Mutating a minibinder against a DUF4369 domain-containing protein

Our target, a DUF4369 domain-containing protein from unclassified Bacteroidota, has this sequence: MKFMFQLSLILLIQFLSNSGSAQETLLTDNQVYGLDQLLHNGKQYTYFLPAGTSGSHFFHGPEYEQGSVQIRGISYKNLLLNYDVYNQQLILRFKTLAGNEQLMAISNAWLEAFTFGNKQFELLALQDTMRQIYQVIGTGDIRVLYSFTKILSLDKSYGATNFNFSKPIRESVLLIRSRPIKYKNNRSFIALFGQVNQPILKKFLRQQKINVKKANDLQMVKLMNFCNTLQDK

Our starting design, an 84-residue minibinder, has this one: MDKFEDEMFDFQDALYGRLDLLDPDASAEEILETALKMAEPVIKKFPPEDQKKFKKEFWELMENYFKSRGATPEDFEILKRYRQ

Predicted complex (target, then binder):
Amino acid sequence: MKFMFQLSLILLIQFLSNSGSAQETLLTDNQVYGLDQLLHNGKQYTYFLPAGTSGSHFFHGPEYEQGSVQIRGISYKNLLLNYDVYNQQLILRFKTLAGNEQLMAISNAWLEAFTFGNKQFELLALQDTMRQIYQVIGTGDIRVLYSFTKILSLDKSYGATNFNFSKPIRESVLLIRSRPIKYKNNRSFIALFGQVNQPILKKFLRQQKINVKKANDLQMVKLMNFCNTLQDK
Amino acid sequence: MDKFEDEMFDFQDALYGRLDLLDPDASAEEILETALKMAEPVIKKFPPEDQKKFKKEFWELMENYFKSRGATPEDFEILKRYRQ
């Protein structure tokens, strides 16, 4: 009697456990994102490159990276993304229900922000310009905005026709007093600030050994944090 | 000190601009020789006590520049040799 009762209980527990695991065998998050028409509207990513092209139209290269997007106030996390810098398009990689990988372009018309390569990007319209993709550094009233482009150039150096993508070309503006202002070097950067703050910034840039034209993200975060502590900027 | 600060700031900014023109694959020797060629006339503007301070800051600047470019241990050995 005890033996039969224990066997029935073990079978019931096994049956309930099998029922509870059905969710994990259906779809991955990546496959669910492929079905979400708010995210990408179904537009396939396509591109054409001349034969023999060297370099890449992507920000880092062909590898897709984990990131997030914000579309119409909705945040999507744990996406596989790449940034086509040459075409200024954010690309989503996902799996179909059949397990095939597909690439979809995210519409810039609805895209508000994204993260890619540990960088924060926003689509912004600066002073009567069209909305464009900028990397944003800083969380205060003073921020740096980076735009990235790539150039496809023709190299005839060896009697053959070769196309080559440049590395990402970074253009920088400082958002200060609600105005985006370009700078080229440390001298032009400090000139954007009030006279009282210029000696303070001069000392900071010298001691931290920051070249604003070539600063990496950690250096620019440090600089933006410092700038936002200044009085009467 | 304020004059040293201004001259060092201007030197650093000019040096960054000059090194930016070098080939991305420029050797450690080419970088250091370029930087030293720029530093020589500038250091002579300072009195002897400030020349020592300039040399210290110059080599710190070059070390940080090599770090920012992902320099190899071999490149840092070259830097040590130029520093003497």
């Amino acid at each position: 009697m005890k033996f039969m009762f224990q066997l029935s209980l073990i079978l019931l527990i096994q049956f309930l456990s099998n029922s509870g695991s059905a969710q994990e065998t259906l779809l991955t998050d990546n496959q669910v994102y492929g079905l979400d028409q708010l995210l990408h509207n179904g537009k396939q990513y396509t591109y054409f490159l001349p034969a023999g092209t060297s370099g890449s139209h992507f920000f880092h290269g062909p590898e897709y990276e984990q990131g997030s997007v914000q579309i119409r106030g909705i945040s999507y996390k744990n996406l596989l993304l790449n940034y086509d810098v040459y075409n200024q398009q954010l690309i989503l990689r996902f799996k179909t229900l059949a397990g095939n990988e597909q690439l979809m372009a995210i519409s810039n018309a609805w895209l508000e922000a994204f993260t890619f390569g540990n960088k924060q990007f926003e689509l912004l319209a600066l002073q009567d310009t069209m909305r464009q993709i900028y990397q944003v550094i800083g969380t205060g009233d003073i921020r740096v905005l980076y735009s990235f482009t790539k150039i496809l150039s023709l190299d005839k150096s060896y009697g053959a026709t070769n196309f080559n993508f440049s590395k990402p070309i970074r253009e920088s503006v400082l958002l200060i007093r609600s105005r985006p202002i370009k700078y080229k070097n440390n001298r032009s950067f400090i000139a954007l600030f009030g006279q009282v703050n210029q000696p303070i910034l001069k000392k900071f840039l010298r001691q931290q050994k920051i070249n604003v034209k070539k600063a990496n993200d950690l250096q620019m975060v440090k600089l933006m944090n410092f700038c936002n502590t200044l009085q009467d900027k | 000190m304020d004059k040293f600060e201004d001259e060092m700031f201007d030197f650093q900014d000019a040096l960054y601009g000059r090194l930016d023109l070098l080939d991305p694959d420029a050797s450690a020797e080419e970088i250091l020789e370029t930087a030293l060629k720029m530093a020589e006339p500038v250091i002579k503007k300072f009195p002897p006590e400030d020349q020592k301070k300039f040399k210290k800051e110059f080599w710190e600047l070059m070390e940080n520049y090599f770090k920012s470019r992902g320099a190899t241990p071999e490149d840092f050995e070259i830097l040590k040799r130029y520093r003497q």

The site is rich in positive charge. The target presents N186, R187, I190, K202, K203, L205 and R206 on helices, and K167, N185, K209, I210, N211, K213 and K214 on loops. The binder meets it with helix 1, running through E5, F9, D13, Y16 and D20, and with E57, E60, L61 and N64 of helix 3.

Nothing here is measured: the structures are computed, and every statement about binding is inferred from them. Each mutant is built on, and compared with, the best design so far, which we call the template. Mutations always refer to the binder.

1. We begin with D2S/Q12K/N64Q, and the predicted effect is strongly unfavorable for binding. In the template, D2 has no lasting contact, Q12 rests against the target's R206, and N64 against its K209. The mutant cannot be placed on the target with confidence. A lysine beside R206 might be repelled, but with three mutations together we cannot single it out.

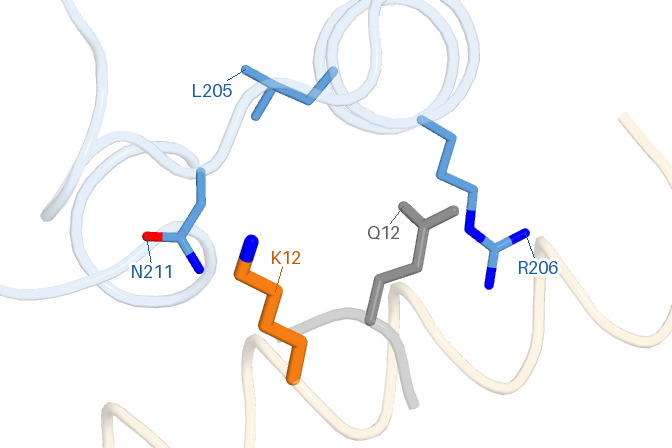
Q12K near the target's L205, R206 and N211, with the old side chain in gray, the new one in orange and target residues in blue. These views use one predicted model apiece and draw its polar contacts as dashes; the text follows the consensus of the predictions, so the two can differ.

2. D13Q gives a large predicted loss of affinity. D13 sits against the target's N185 and N186 and hydrogen-bonds to the backbone of N186 and R187, where a loop gives way to a helix. With glutamine, no reliable pose emerges. A short, negative side chain is well suited to accepting bonds from backbone NH groups, and glutamine, longer and neutral, probably fits them poorly.

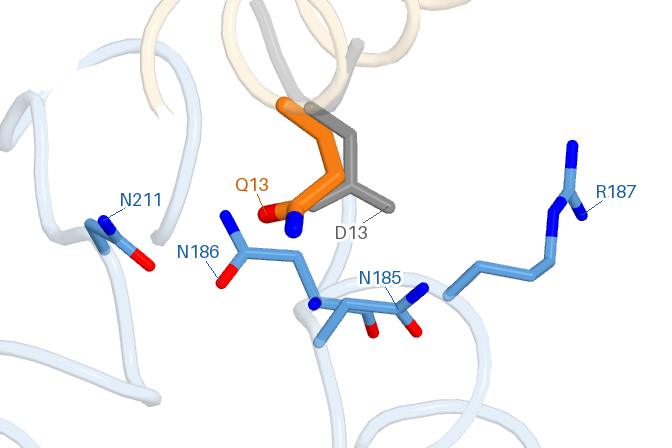
D13Q, laid onto the template's pose, beside the target's N185, N186 and R187.

3. With Q12S, interaction with the target is expected to be favored. Serine gives up the glutamine's contact with R206 and makes no steady one of its own. Meanwhile the binder's M1 and F9 gain contact with R206 and Y16 with K214, while N64 draws back from K209. Perhaps the smaller residue lets helix 1 settle differently. This mutant becomes the template.

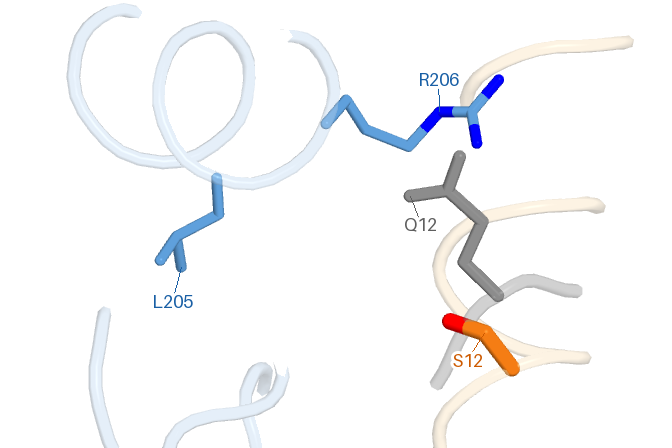
Q12S beside the target's L205 and R206.

4. For F9Y/N64L/R69K, the computed effect on binding is very unfavorable. F9 nestles among the target's N186, R187, I190, K202, L205 and R206, whereas N64 only grazes K209 and R69 only grazes K167. The mutant has no dependable pose. We might suspect the added hydroxyl, which would be costly to bury among aliphatic side chains, though it is not tested alone.

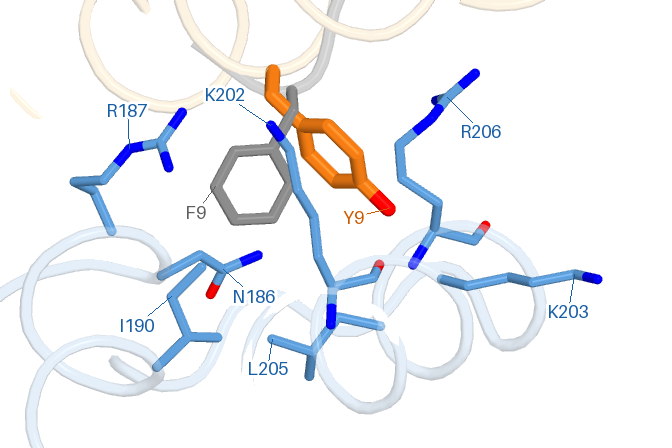
F9Y, laid onto the template's pose, among the target's R187, I190, K202, L205 and R206.

5. D6E/D13E/R69E brings a steep drop in predicted affinity. D6 forms a salt bridge with the target's K202, D13 holds the backbone at N186 and R187, and R69 lies at the rim near K167. The mutant adds negative charge against a positive site, yet finds no convincing placement. Charge alone is evidently insufficient, and the extra length at position 13 is one plausible cause.

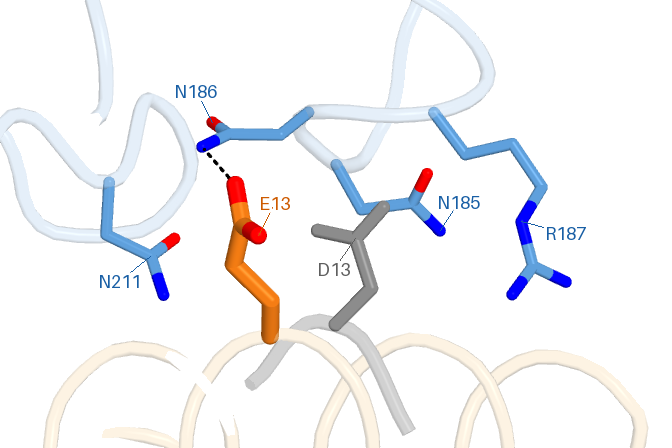
D13E near the target's N185, N186 and R187.

6. Under E5S/F9V/Y16F, the modelled interaction is heavily disfavored. E5 pairs with the target's R206, F9 fills the patch around I190 and L205, and Y16 lies on N211 and K214. The mutant sheds a charge, an aromatic ring and a hydroxyl all at once, and its pose is uncertain. Valine may be too small for that patch, but the contributions cannot be separated.

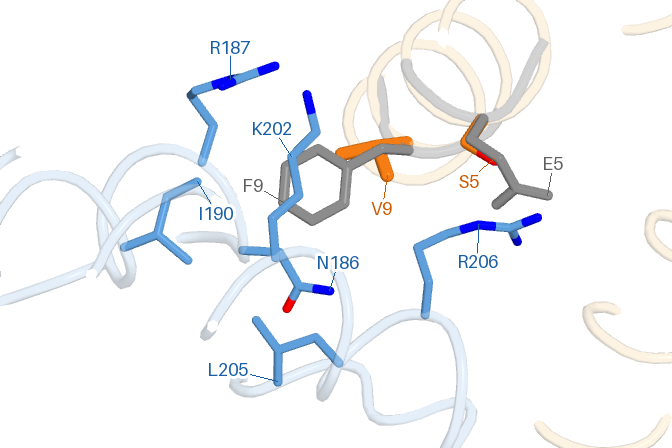
F9V and E5S, laid onto the template's pose, with the target's I190, K202, L205 and R206.

7. The effect of E5Q/D10S/D13E is predicted to be sharply unfavorable for binding. The template's E5 and D10 make salt bridges to the target's R206 and R187. Both become neutral while the backbone-binding D13 is lengthened, and no trustworthy complex results. This agrees with a need for aspartate at 13, although the missing charges could matter too.

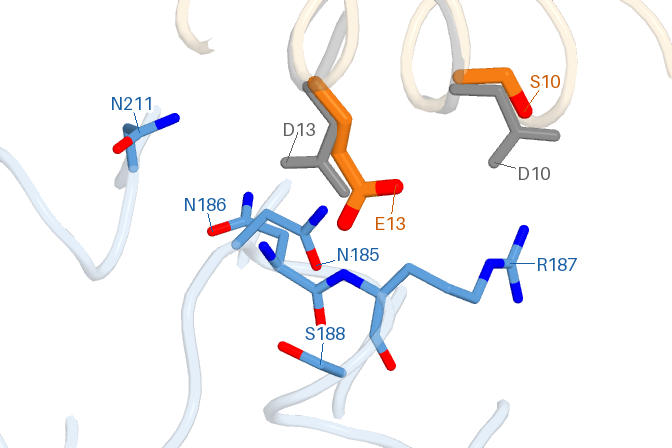
D13E and D10S, laid onto the template's pose, near the target's N185, N186 and R187.

8. With F4M/E5D/D10G, we get a large loss of computed affinity. F4 only brushes the target's R206, so the more obvious changes are to the salt bridges of E5 and D10. Aspartate may fall short of R206, while glycine offers R187 no charge and tends to destabilize a helix. Here D13 is intact, and still the binder has no well-defined pose.

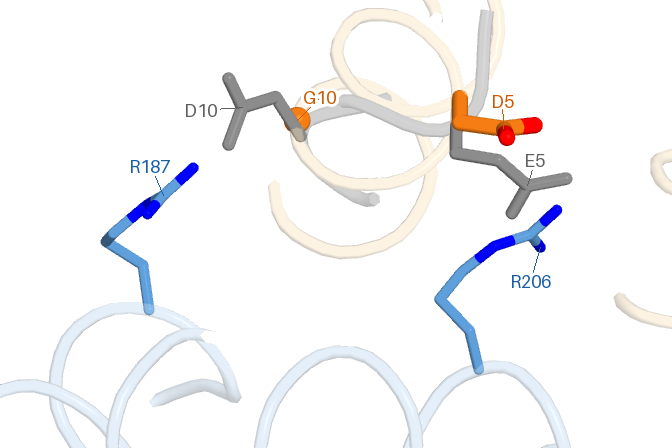
E5D and D10G, laid onto the template's pose, with the target's R187 and R206.

9. M8L/F9Y/S68L is expected to disfavor the interaction strongly. In the template, M8 leans on the target's R206, F9 occupies the adjoining patch, and S68 touches K214. The mutant cannot be docked with any certainty. It shares F9Y with mutant 4, which adds to our suspicion of tyrosine there, but either leucine could also fit badly.

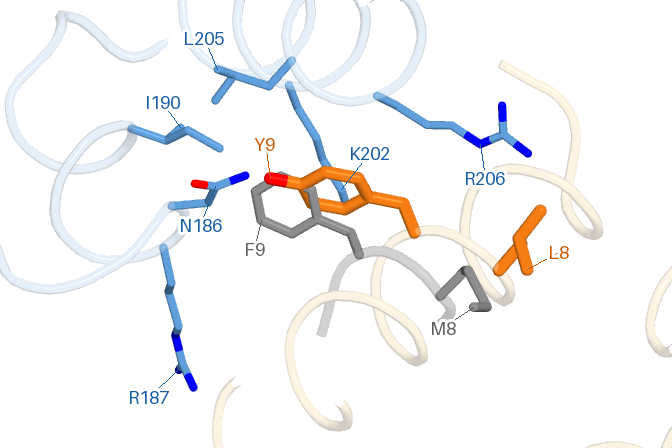
F9Y and M8L among the target's R187, I190, K202, L205 and R206.

10. Y16F on its own has a strongly unfavorable predicted effect on binding. Tyrosine lies against the target's N211 and K214, and phenylalanine keeps only N211. Other contacts go as well: M1 with R206, F9 with L205, and S68 with K214. In this template, then, removing the hydroxyl seems to loosen the fit well beyond position 16.

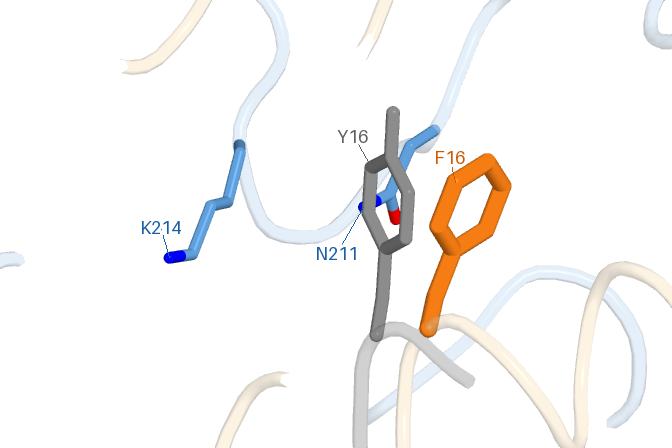
Y16F beside the target's N211 and K214.

11. S12Q/Y16F/N64M gives a predicted gain in affinity. The restored Q12 now lies against the target's N211 and hydrogen-bonds to it, where serine had no steady partner. F16 reaches both N211 and K214, M64 just skims K209 and N211, and M1 loses its contact with R206. So the mutation that hurts in mutant 10 is accommodated in different company, though we cannot divide the credit between Q12 and M64. All three mutations go into the new template.

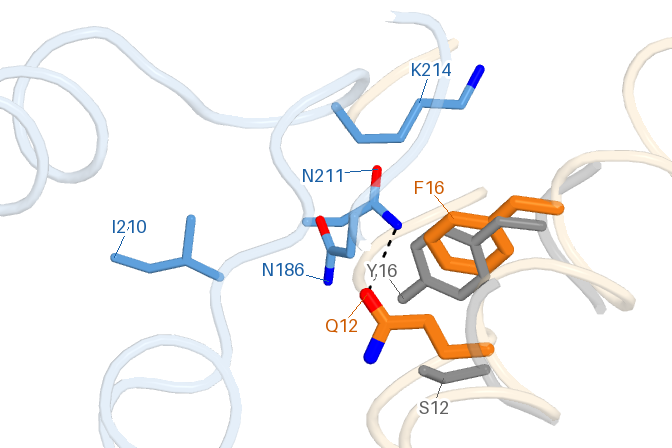
Y16F and S12Q with the target's N186, I210, N211 and K214.

12. Under E60D, interaction with the target should be about unchanged, according to the prediction. The shorter acid on helix 3 loses the salt bridge to the target's K209, and the hydrogen bond from Q12 to N211 also disappears. Neither seems essential, perhaps because water competes well for such polar groups. We keep the template.

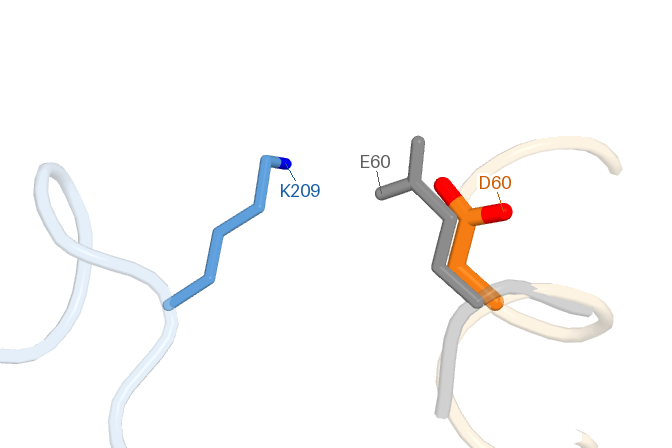
E60D near the target's K209.

13. D6N/Q12N/F16Y is computed to be roughly neutral for binding. N6 trades a salt bridge with the target's K202 for a hydrogen bond. N12 bonds to N211 through both side chain and backbone, Y16 covers N211 and K214 as phenylalanine does, and M1 regains R206. Each new residue keeps its predecessor's partners, which may explain the tie. The template stands.

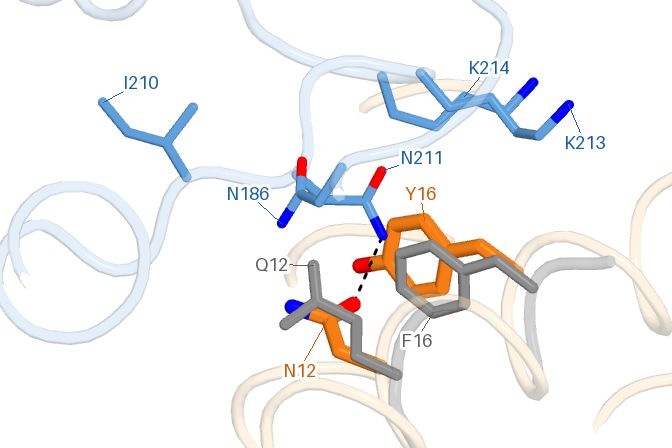
Q12N and F16Y near the target's N211, K213 and K214.

14. R69Y produces a large fall in predicted affinity. In this template, the backbone of R69 hydrogen-bonds to the target's K167, whereas tyrosine makes no persistent contact. Y65 also leaves K214 and Q12 loses its bond to N211, while M64 settles onto K209. Tyrosine has the same backbone atoms, so the effect is presumably indirect, perhaps a shift of helix 3. The contacts do not fully explain its size.

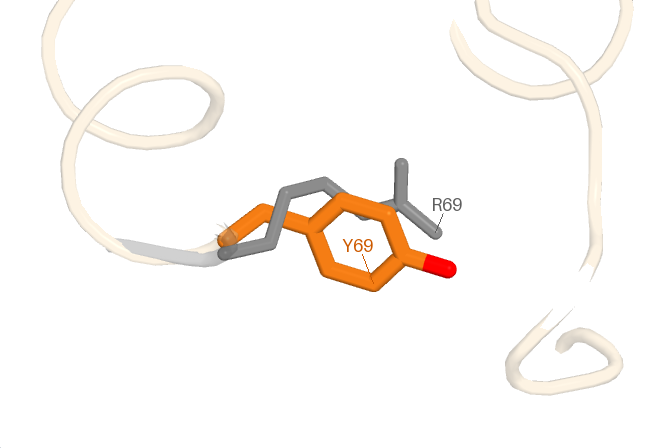
R69Y, with the template laid onto the mutant's pose and no target residue near enough to draw.

15. With E57Y, the modelled interaction is essentially unaffected. A salt bridge to the target's R206 gives way to a ring lying against that arginine, a common pairing. D6 gains a salt bridge to R187 and M64 contacts K209, but F9 lets go of L205 and R206, and E60 of K209. The gains and losses appear to balance, and we retain E57.

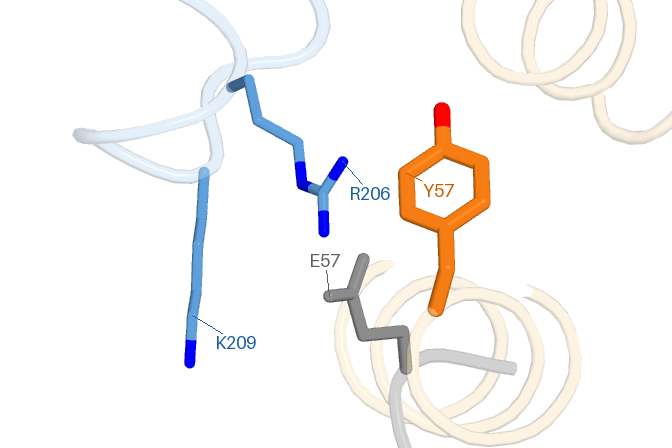
E57Y with the target's R206 and K209.

16. The predicted effect of Y65E on binding is strongly unfavorable. Y65 packs against the target's K214, and glutamate scarcely reaches it, despite the complementary charge. Helix 1 rearranges too: Q12 switches its hydrogen bonding from N211 to R206, D13 gains a salt bridge to R187, and F9 loses N186 and L205. The new polar contacts do not compensate, suggesting that the ring supports both the lysine's hydrocarbon stem and the wider fit.

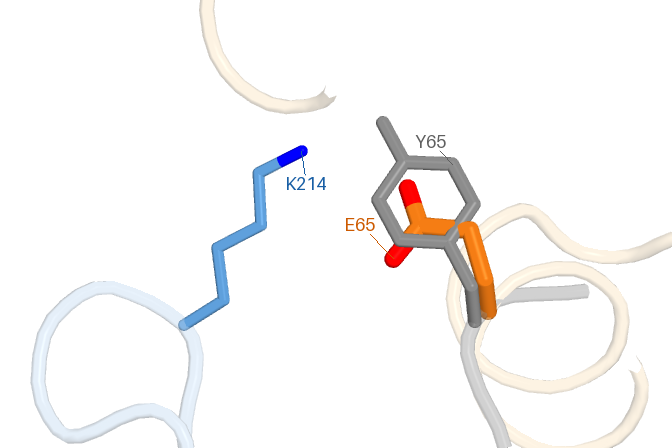
Y65E beside the target's K214, with the template laid onto the mutant's pose.

17. D6N/Q12H/F16L leads to a large predicted affinity loss. The template's D6 pairs with the target's K202, Q12 bonds to N211, and F16 spans N211 and K214; the mutant has no credible pose. Since mutant 13 tolerates D6N, suspicion falls on the other two mutations. Histidine may not reproduce the amide's geometry, or leucine may not replace a flat ring.

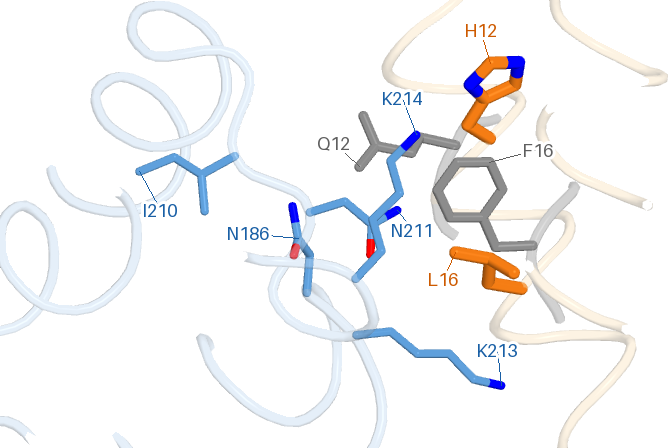
Q12H and F16L near the target's N211, K213 and K214.

The best design overall is mutant 11, with a confidently modelled interface and far better predicted binding than the start. Because position 12 returns to glutamine, its only net mutations are Y16F and N64M.

Here is its sequence: MDKFEDEMFDFQDALFGRLDLLDPDASAEEILETALKMAEPVIKKFPPEDQKKFKKEFWELMEMYFKSRGATPEDFEILKRYRQ

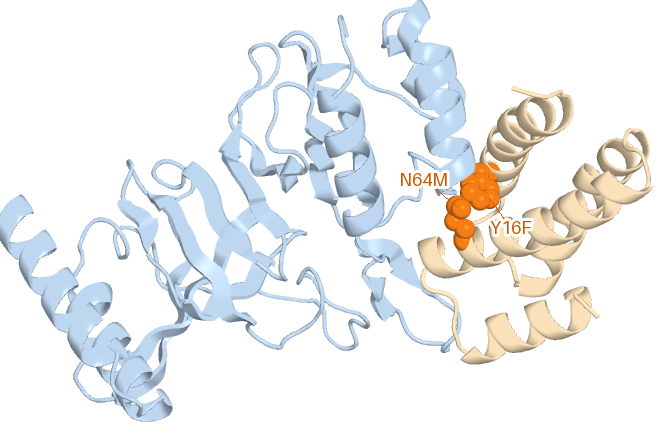
The final complex, with the target in pale blue, the binder in pale orange and side chains that differ from the start as orange spheres.

So what does this target want? The predictions favor a binder whose helix 1 places aspartate at 13 against the target's backbone at N186 and R187, and phenylalanine at 9 in the patch around I190 and L205. They favor an aromatic ring at 16 over N211 and K214, with the choice of phenylalanine or tyrosine depending on its neighbors. Glutamine or asparagine at 12 can bond to N211, though serine does well in one setting. On helix 3, they favor keeping Y65 against K214, and R69.

Acids at binder positions 5, 10 and 20 complement the target's R206, R187 and K213/K214, although none is tested alone. Those at 6, 57 and 60 appear more negotiable. The predictions argue against glutamine at 13, glutamate at 65 and tyrosine at 69. Less directly, they caution against glutamate at 13, replacing F9, or removing several of the acidic contacts on helix 1 together. Even on this positive surface, they favor side chains of the proper length and shape over simply adding negative charge.